# Dressing a Charged, Greasy Strand: Substitutions in a Binder for an Allantoicase Domain

The site poses a mixed chemical problem. Along one strand of the target, oily side chains alternate with positively charged ones, and the strand's backbone can also take hydrogen bonds. Beside it lie loops carrying proline, histidine, serine and acidic residues. A binder has to satisfy all of these at once.

The target is an allantoicase domain-containing protein from Saccharomycetales; the binder is a 78-residue miniprotein. Structures and outcomes alike are computed: each effect comes from comparing a model's predictions for two designs, not from a laboratory measurement.

Target sequence: MYPDGGIARFKLYGKVSSPIVSGNQQVGIDLASVVNGAVAWSYSDQHFGSADNLLLPGRGHDMSDGWETKRSRSADHTDWVIIKLGRQSSYIQKVIVDTAHYRGNFPQYITVHGYHNEPTDNTDCVELVGKVKVGPDQEHVYNIERDVNIAYIKLTIIPDGGVKRLRVWGR

Starting binder sequence: MIELTFDIAFDKNGKVVGAKLVASKNAEPFTDEEIELLKKVAASLAEEPPDLPIDEEGRRVVSFNALGYPFTLIAEEQ

Structure prediction before any mutation:
Amino acid sequence: MYPDGGIARFKLYGKVSSPIVSGNQQVGIDLASVVNGAVAWSYSDQHFGSADNLLLPGRGHDMSDGWETKRSRSADHTDWVIIKLGRQSSYIQKVIVDTAHYRGNFPQYITVHGYHNEPTDNTDCVELVGKVKVGPDQEHVYNIERDVNIAYIKLTIIPDGGVKRLRVWGR
Amino acid sequence: MIELTFDIAFDKNGKVVGAKLVASKNAEPFTDEEIELLKKVAASLAEEPPDLPIDEEGRRVVSFNALGYPFTLIAEEQ
Repeated sequence: MYPDGGIARFKLYGKVSSPIVSGNQQVGIDLASVVNGAVAWSYSDQHFGSADNLLLPGRGHDMSDGWETKRSRSADHTDWVIIKLGRQSSYIQKVIVDTAHYRGNFPQYITVHGYHNEPTDNTDCVELVGKVKVGPDQEHVYNIERDVNIAYIKLTIIPDGGVKRLRVWGR
Repeated sequence: MIELTFDIAFDKNGKVVGAKLVASKNAEPFTDEEIELLKKVAASLAEEPPDLPIDEEGRRVVSFNALGYPFTLIAEEQ
């Protein structure tokens, strides 16, 4: 509790050569979380906000720590981000696309596709979330519940805009 | 051992309003962008309730894996 606000000091310690060991998980984890080893692998644009913000824990408090792309004049434009999951899945439980705090600059539509291998133009994919309309300032939960082996996720936004967080729950 | 020291600023409601890297040690495996990401992670985790997990030595700690490394975040007592 910080009754008048303040500054707290934190130390982050990392071991240089320790491998990450996956736990035995009967319950899913967020495979797209930075704290579970996910990284923003590539993206089309991040003009107003870095793509790696999608992977942060928590929902944040304003638009400053989300992924936000430059406005397009074309309704057919898309922006995208590819996330390398923290580990390859065997099962995907659900996907959450969270537009928290994006009230006027959220995308009209999104899609979500999974890939076993690093995506290229002709890479086979699994459609997890087809083209759906999204709204402002809310979590959009898509229940998947499928046995799929993917190591990458592509979130596409149409035509552009801001997304606060992406969650990919699975094992 | 990699060591990053952050000062994390909170408003009166306990929300993070800023974070600053104030010292680093053995951080050369990481780019500036990766260190910025770790700062954001630390700030997000610091918004947890004041009852952070306590280790065997009585320190308030959070452990996680990022960027290929196991990390331990510790709130420094003041």

In the starting model, binder strands 1 and 4 form backbone hydrogen bonds with the target's strand around Gly6 to Lys15. The binder's helix 1 covers nearby loops, including Val34 and Pro57. Each design below is judged against the current lead. If it is predicted to be better, it becomes the lead; otherwise its substitutions are dropped.

## S44R

Is the S44R variant, changed on the binder's helix 1, an improvement over the current lead for binding the target?

Result: Yes, S44R is predicted to be a large improvement, and it becomes the current lead. Ser44 packed against the target's Pro57 and its side chain hydrogen-bonded to that residue's backbone. Arg44 gives up the hydrogen bond but keeps the packing, while the binder's Glu3 now also packs on the target's Lys11. Arginine's greater size may help it cover the proline, though these contacts don't fully account for so large a gain.

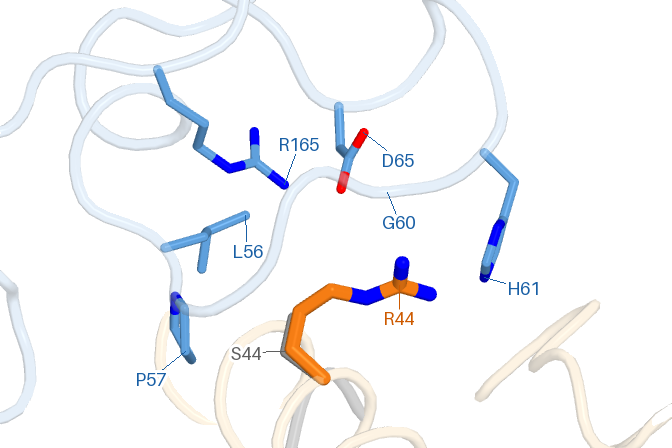
S44R in close-up, with the old side chain gray, the new one orange, and the target's Leu56, Pro57, Gly60, His61, Asp65 and Arg165 blue. These views use one predicted model apiece and draw its polar contacts as dashes; some don't hold up in repeat predictions, and the text doesn't count them.

## K15R and A75K

Do K15R on strand 2 and A75K on strand 4, made together, make this binder stickier to the target?

Result: Yes, the pair is predicted to be stickier, a plain gain, and both substitutions carry forward. Arg15 packs on the target's His61 as Lys15 did, and Lys75 packs on the target's Phe10 as Ala75 did. Lysine's longer side chain may offer Phe10 more surface than alanine, but the pair doesn't show which substitution matters.

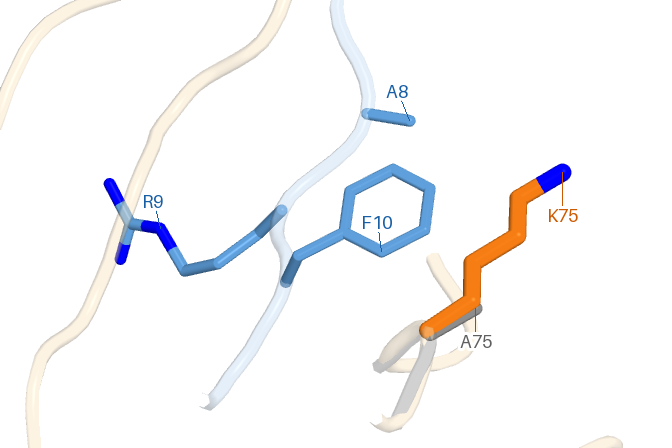
A75K in close-up, with the target's Ala8, Arg9 and Phe10.

## N65K

Is the N65K variant, changed on binder strand 3, a weaker or stronger partner for the target?

Result: Weaker, it appears, and by a large predicted margin. Asn65 shared backbone hydrogen bonds with the target's Val35, Asn36 and Gly37. With Lys65 these disappear, the binder shifts, and the new side chain packs on Pro19 and Gly37 instead. Leu4 and Leu38 of the binder also lose their packing on the target's Leu12. A long, charged side chain is probably hard to fit here.

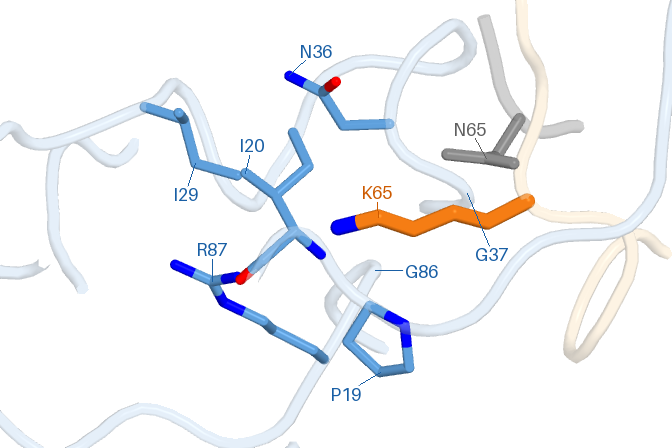
N65K in close-up, the old binder laid onto the new pose, with the target's Pro19, Ile20, Ile29, Asn36, Gly37, Gly86 and Arg87.

## G68Y

Does G68Y, in the loop before binder strand 4, leave binding intact?

Result: No, it is predicted to impair binding severely. Gly68 made only slight contact with the target's Pro19. Tyr68 gains a backbone hydrogen bond with Ser17 and packs on Ser18 and Pro19, yet the binder's Leu4 and Phe64 lose packing on Leu12. The likely lesson is that a bulky ring here costs more than its own contacts return.

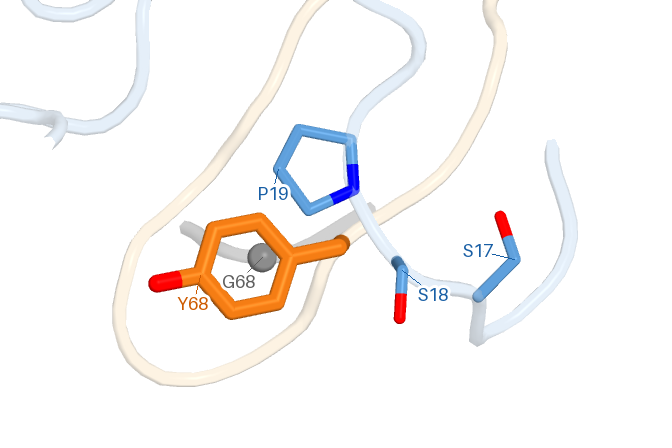
G68Y in close-up, with the target's Ser17, Ser18 and Pro19.

## F71Y

Is the F71Y variant, changed on binder strand 4, an improvement over the current lead?

Result: No, it is predicted to be a large step backward. Phe71 packs on the target's Leu12 and Gly14, and Tyr71 touches the same two residues. The contact list therefore shows no loss. The main chemical difference is the added hydroxyl, which may be poorly suited to a nonpolar contact with Leu12.

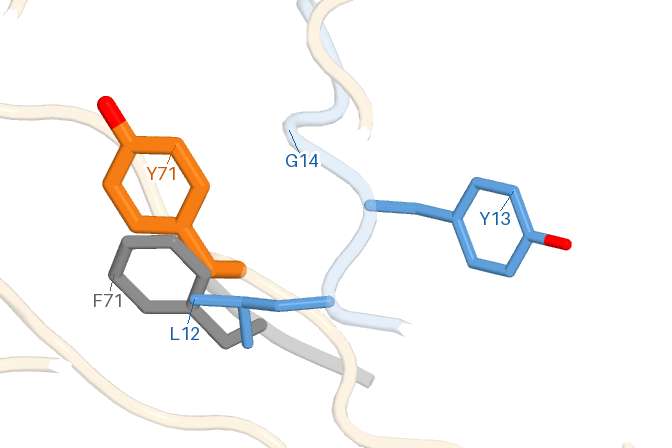
F71Y in close-up, with the target's Leu12, Tyr13 and Gly14.

## L45S

Does L45S, on the binder's helix 1, make this binder stickier to the target?

Result: No, it is predicted to be far less sticky. Leu45 packed on the target's Pro57, whereas Ser45 scarcely reaches it. A small polar side chain probably can't replace leucine's nonpolar surface against the proline.

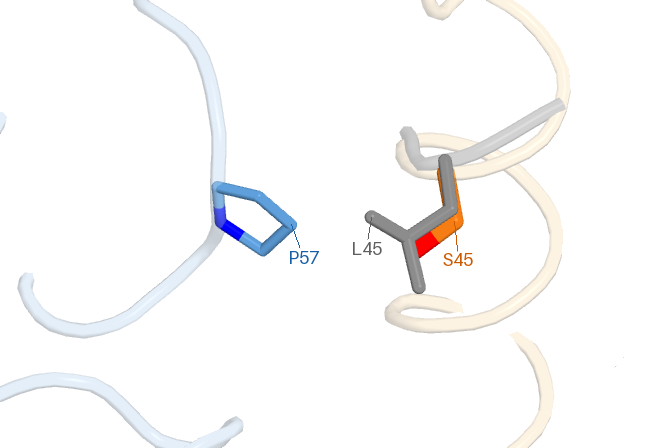
L45S in close-up, with the target's Pro57.

## L67V

Is the L67V variant, changed in the loop after binder strand 3, a weaker or stronger partner?

Result: Weaker, it appears, with a large predicted loss. Leu67 only grazed the target's Gly37 and Val39; Val67 still grazes Val39, and the neighboring Tyr69 gains packing on Gly14. These contacts don't explain the drop.

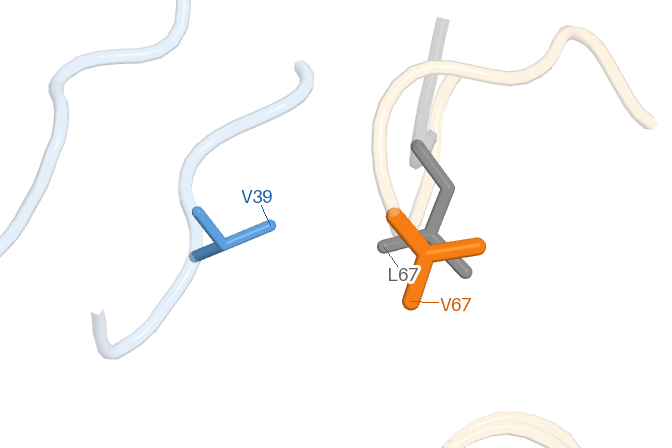
L67V in close-up, with the target's Val39.

## F64L and Q78E

Does combining F64L on strand 3 with Q78E at the binder's C-terminal end leave binding intact?

Result: No, the pair is predicted to impair binding severely. Phe64 packed on the target's Leu12 and Val35; Leu64 packs on Val34 instead. Gln78 had a slight contact with Arg9, which Glu78 loses. Elsewhere, the binder's Leu4 no longer packs on Leu12. Leucine may fill the space less well than the larger phenylalanine, but the two substitutions can't be separated.

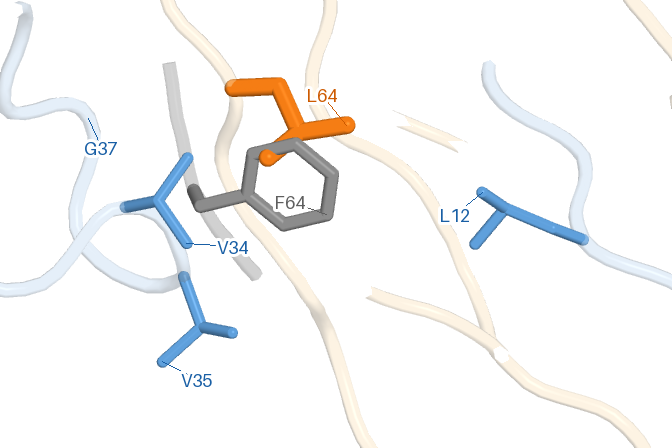
F64L in close-up, the old binder laid onto the new pose, with the target's Leu12, Val34, Val35 and Gly37.

## V41A and L45A

Is the variant carrying V41A and L45A, both on helix 1, an improvement over the current lead?

Result: No, it is predicted to be a large step backward. In the lead, Val41 packs on the target's Val34 and Leu45 on Pro57. For this variant the model can't place the binder with confidence, so its new contacts can't be read. Both substitutions trim nonpolar surface, a plausible shared cause.

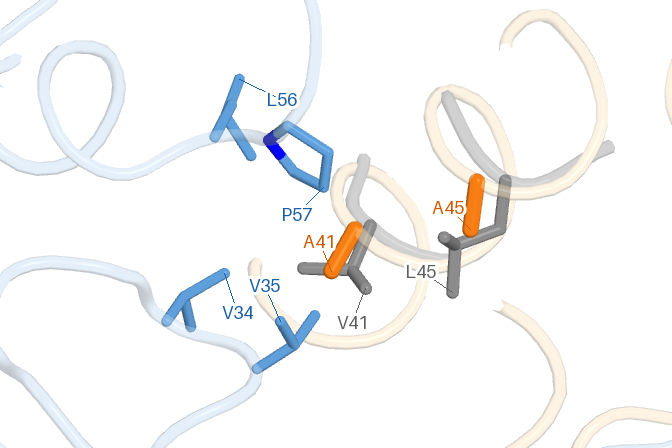
V41A and L45A in close-up, with the target's Val34, Val35, Leu56 and Pro57.

## K75D

Does K75D, on binder strand 4, make this binder stickier to the target?

Result: No, it is predicted to be far less sticky. Asp75 still packs on the target's Phe10, as Lys75 did. Nearby, however, the binder's Glu76 loses its salt bridge with the target's Lys11, and Glu3 loses its packing on that lysine. A negative charge is probably a poorer neighbor for Phe10's aromatic ring than a positive one.

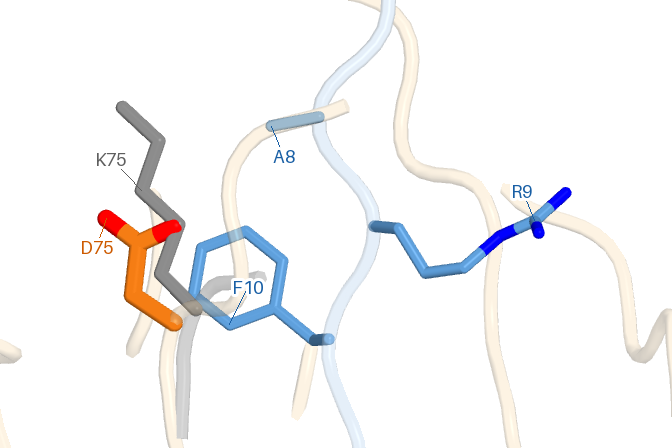
K75D in close-up, with the target's Ala8, Arg9 and Phe10.

## D11E and N65T

Is the variant with D11E at the end of strand 1 and N65T on strand 3 a weaker or stronger partner?

Result: Apparently neither; it is predicted to be about level, so the lead stands. Asp11 lightly touched the target's Asp4 and Gly5, and Glu11 lightly touches Tyr2 and Gly5. Thr65 keeps a backbone hydrogen bond with Gly37 but not those with Val35 and Asn36. Unlike lysine at 65, threonine is short and uncharged, which may be why it is tolerated.

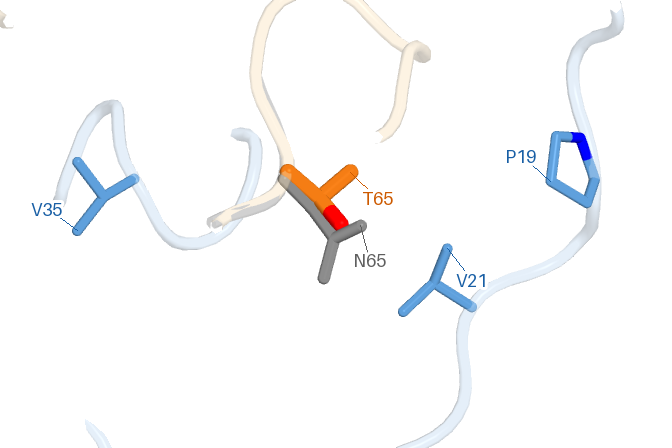
N65T in close-up, with the target's Pro19, Val21 and Val35.

## R15L and V41E

Does pairing R15L on strand 2 with V41E on helix 1 leave binding intact?

Result: No, the pair is predicted to impair binding severely. Arg15 packed on the target's His61 and Val41 on Val34, but the model offers no reliable placement for the variant. Glutamate's charge is a likely mismatch for nonpolar Val34, although the share due to R15L is unknown.

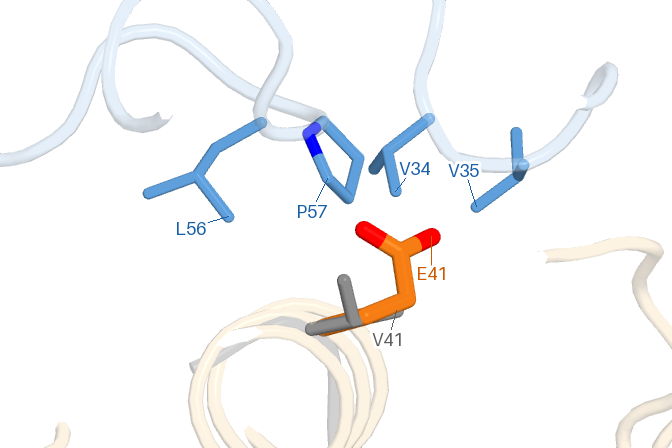
V41E in close-up, the variant laid onto the earlier design's pose, with the target's Val34, Val35, Leu56 and Pro57.

## F71L

Is the F71L variant, changed on binder strand 4, an improvement over the current lead?

Result: No, it is predicted to be on par. Leu71 keeps the packing on the target's Leu12 and loses that on Gly14, while the binder's Pro70 gains packing on Ser17. Set beside F71Y, this suggests that the position needs a nonpolar side chain more than an aromatic one.

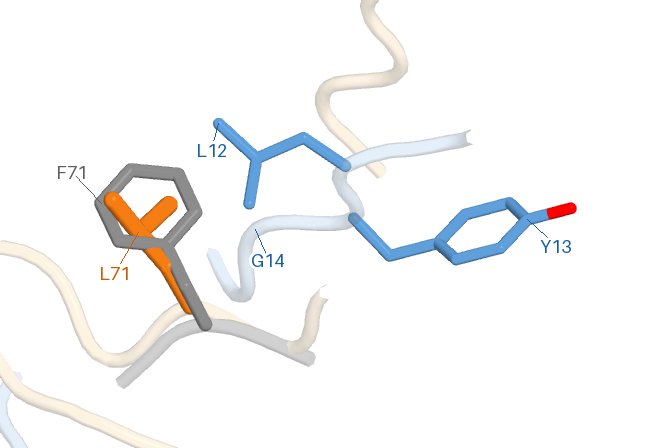
F71L in close-up, with the target's Leu12, Tyr13 and Gly14.

## F6P and L73H

Do F6P on strand 1 and L73H on strand 4 make this binder stickier to the target?

Result: No, the pair is predicted to be far less sticky. Phe6 shared a backbone hydrogen bond with the target's Phe10 and packed on Leu12; Leu73 packed on both. The model can't place the variant confidently. Proline lacks the backbone N–H that other residues can use in strand pairing, a probable handicap, but histidine's part isn't isolated.

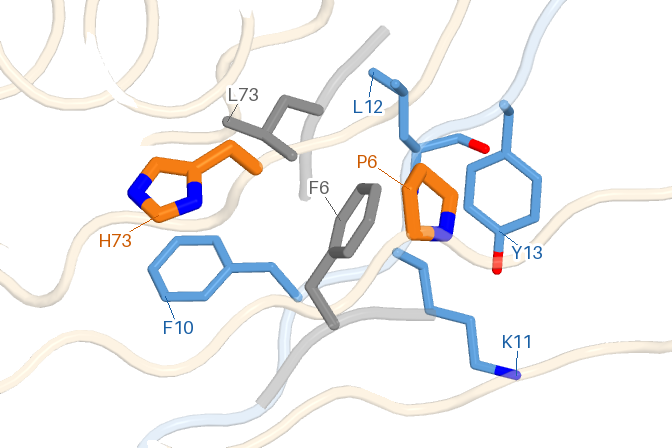
F6P and L73H in close-up, the variant laid onto the earlier design's pose, with the target's Phe10, Lys11, Leu12 and Tyr13.

## P70D

Is the P70D variant, changed on binder strand 4, a weaker or stronger partner for the target?

Result: Stronger, it appears, by a plain predicted margin, and it becomes the current lead. Pro70 packed on the target's Lys15 and shared a backbone hydrogen bond with it. Asp70 keeps that bond, gives up the packing, and gains hydrogen bonds to Ser17 from both its backbone and its side chain. The binder's Asn65 and Gly68 also gain hydrogen bonds to Ser17. A polar, acidic side chain probably suits this serine better than proline does.

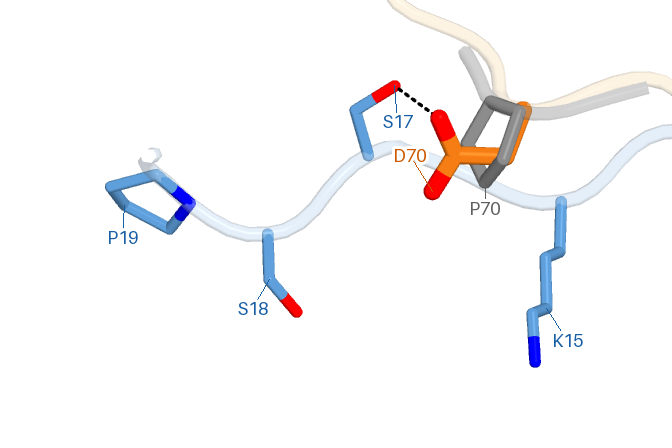
P70D in close-up, with the target's Lys15, Ser17, Ser18 and Pro19.

## K12S and E47T

Does combining K12S in the loop after strand 1 with E47T on helix 1 leave binding intact?

Result: No, the pair is predicted to impair binding severely. Lys12 packed on the target's Asp4, which Ser12 only brushes. Glu47 hydrogen-bonded to His61 and packed on it; Thr47 does neither. Losing a positive charge near Asp4 and a negative one near His61 may both hurt, in unknown proportion.

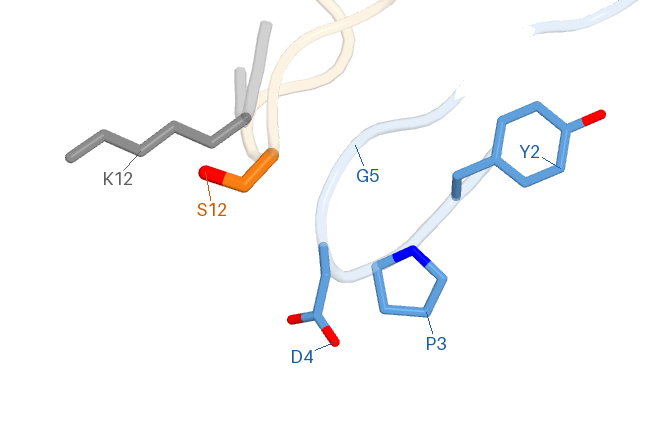
K12S in close-up, with the target's Tyr2, Pro3, Asp4 and Gly5.

## K40R and E47D

Is the variant with K40R and E47D, both on helix 1, an improvement over the current lead?

Result: No, it is predicted to be a large step backward, even though both charges are kept. Lys40 formed a salt bridge with the target's Asp52; Arg40 loses it, keeping the hydrogen bond to Asn53 and the packing on Leu56. Asp47 keeps the hydrogen bond to His61 but not the packing, perhaps because aspartate is shorter. Size seems to matter here as well as charge.

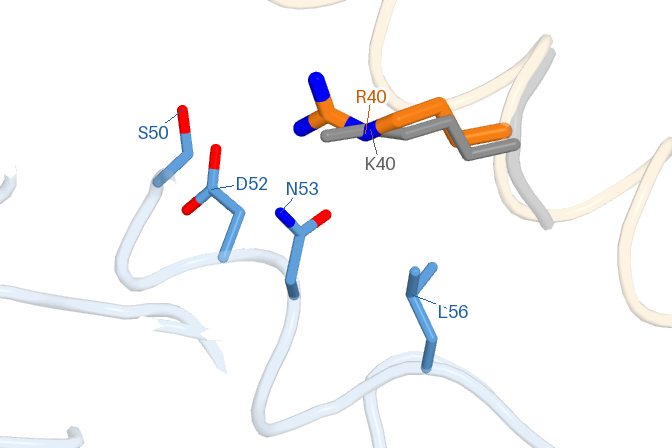
K40R in close-up, with the target's Ser50, Asp52, Asn53 and Leu56.

## A9K and E76L

Do A9K on strand 1 and E76L near the binder's C-terminus make this binder stickier to the target?

Result: No, it is predicted to be about equally sticky, so the lead stands. Lys9 packs on the target's Ile7, which Ala9 only grazed. Leu76 loses Glu76's salt bridge with Lys11 but keeps the backbone hydrogen bond with Arg9 and the packing on Arg9 and Lys11. The new packing may offset the lost salt bridge.

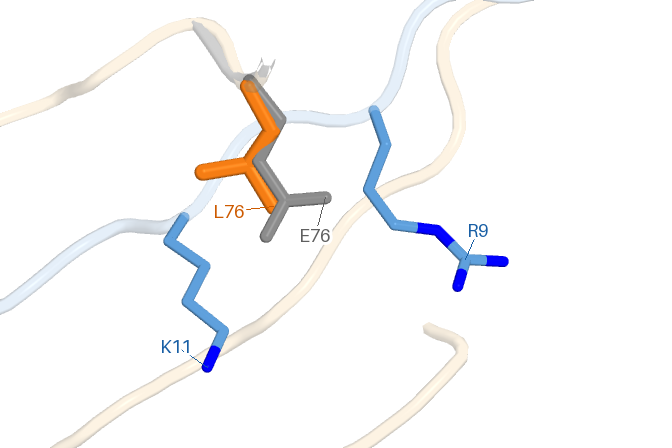
E76L in close-up, with the target's Arg9 and Lys11.

## The best design

The overall best is the P70D design, which carries S44R, K15R, A75K and P70D. It is predicted to be far better than the start.

Final binder sequence: MIELTFDIAFDKNGRVVGAKLVASKNAEPFTDEEIELLKKVAARLAEEPPDLPIDEEGRRVVSFNALGYDFTLIKEEQ

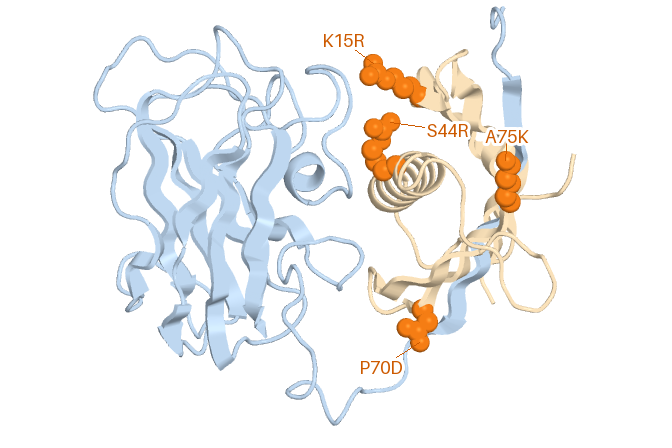
The whole final complex, with the target pale blue, the binder pale orange, and the side chains that differ from the start shown as orange spheres.

## What this target wants from a binder

The predictions favor keeping the backbone pairing along the target's strand and placing nonpolar side chains over Phe10 and Leu12. At binder position 71, phenylalanine or leucine serves, but tyrosine does not. Phe6, Phe64 and Leu73 look worth keeping, though each was changed only alongside another residue.

On the helix, they favor leucine at 45 and arginine at 44, both against Pro57. Valine at 41 suits Val34, with the caveat that it was changed only in pairs. Lys40 near Asp52, Glu47 near His61 and Lys12 near Asp4 also appear valuable, again from paired changes only.

Near Ser17, aspartate at 70 is favored. Glycine at 68 is preferred to tyrosine, and a short, uncharged residue at 65 to lysine. At 75, lysine is favored over aspartate; arginine at 15 came in together with that lysine, so its own value is unproven. Leucine at 67 is preferred to valine, for reasons the contacts don't reveal.

What to avoid, on these predictions, is polar groups in the nonpolar contacts, bulk in the loop at 68, and trimming the helix's nonpolar face. A matching contact list is no guarantee either: F71Y kept its contacts and was still predicted to be far worse.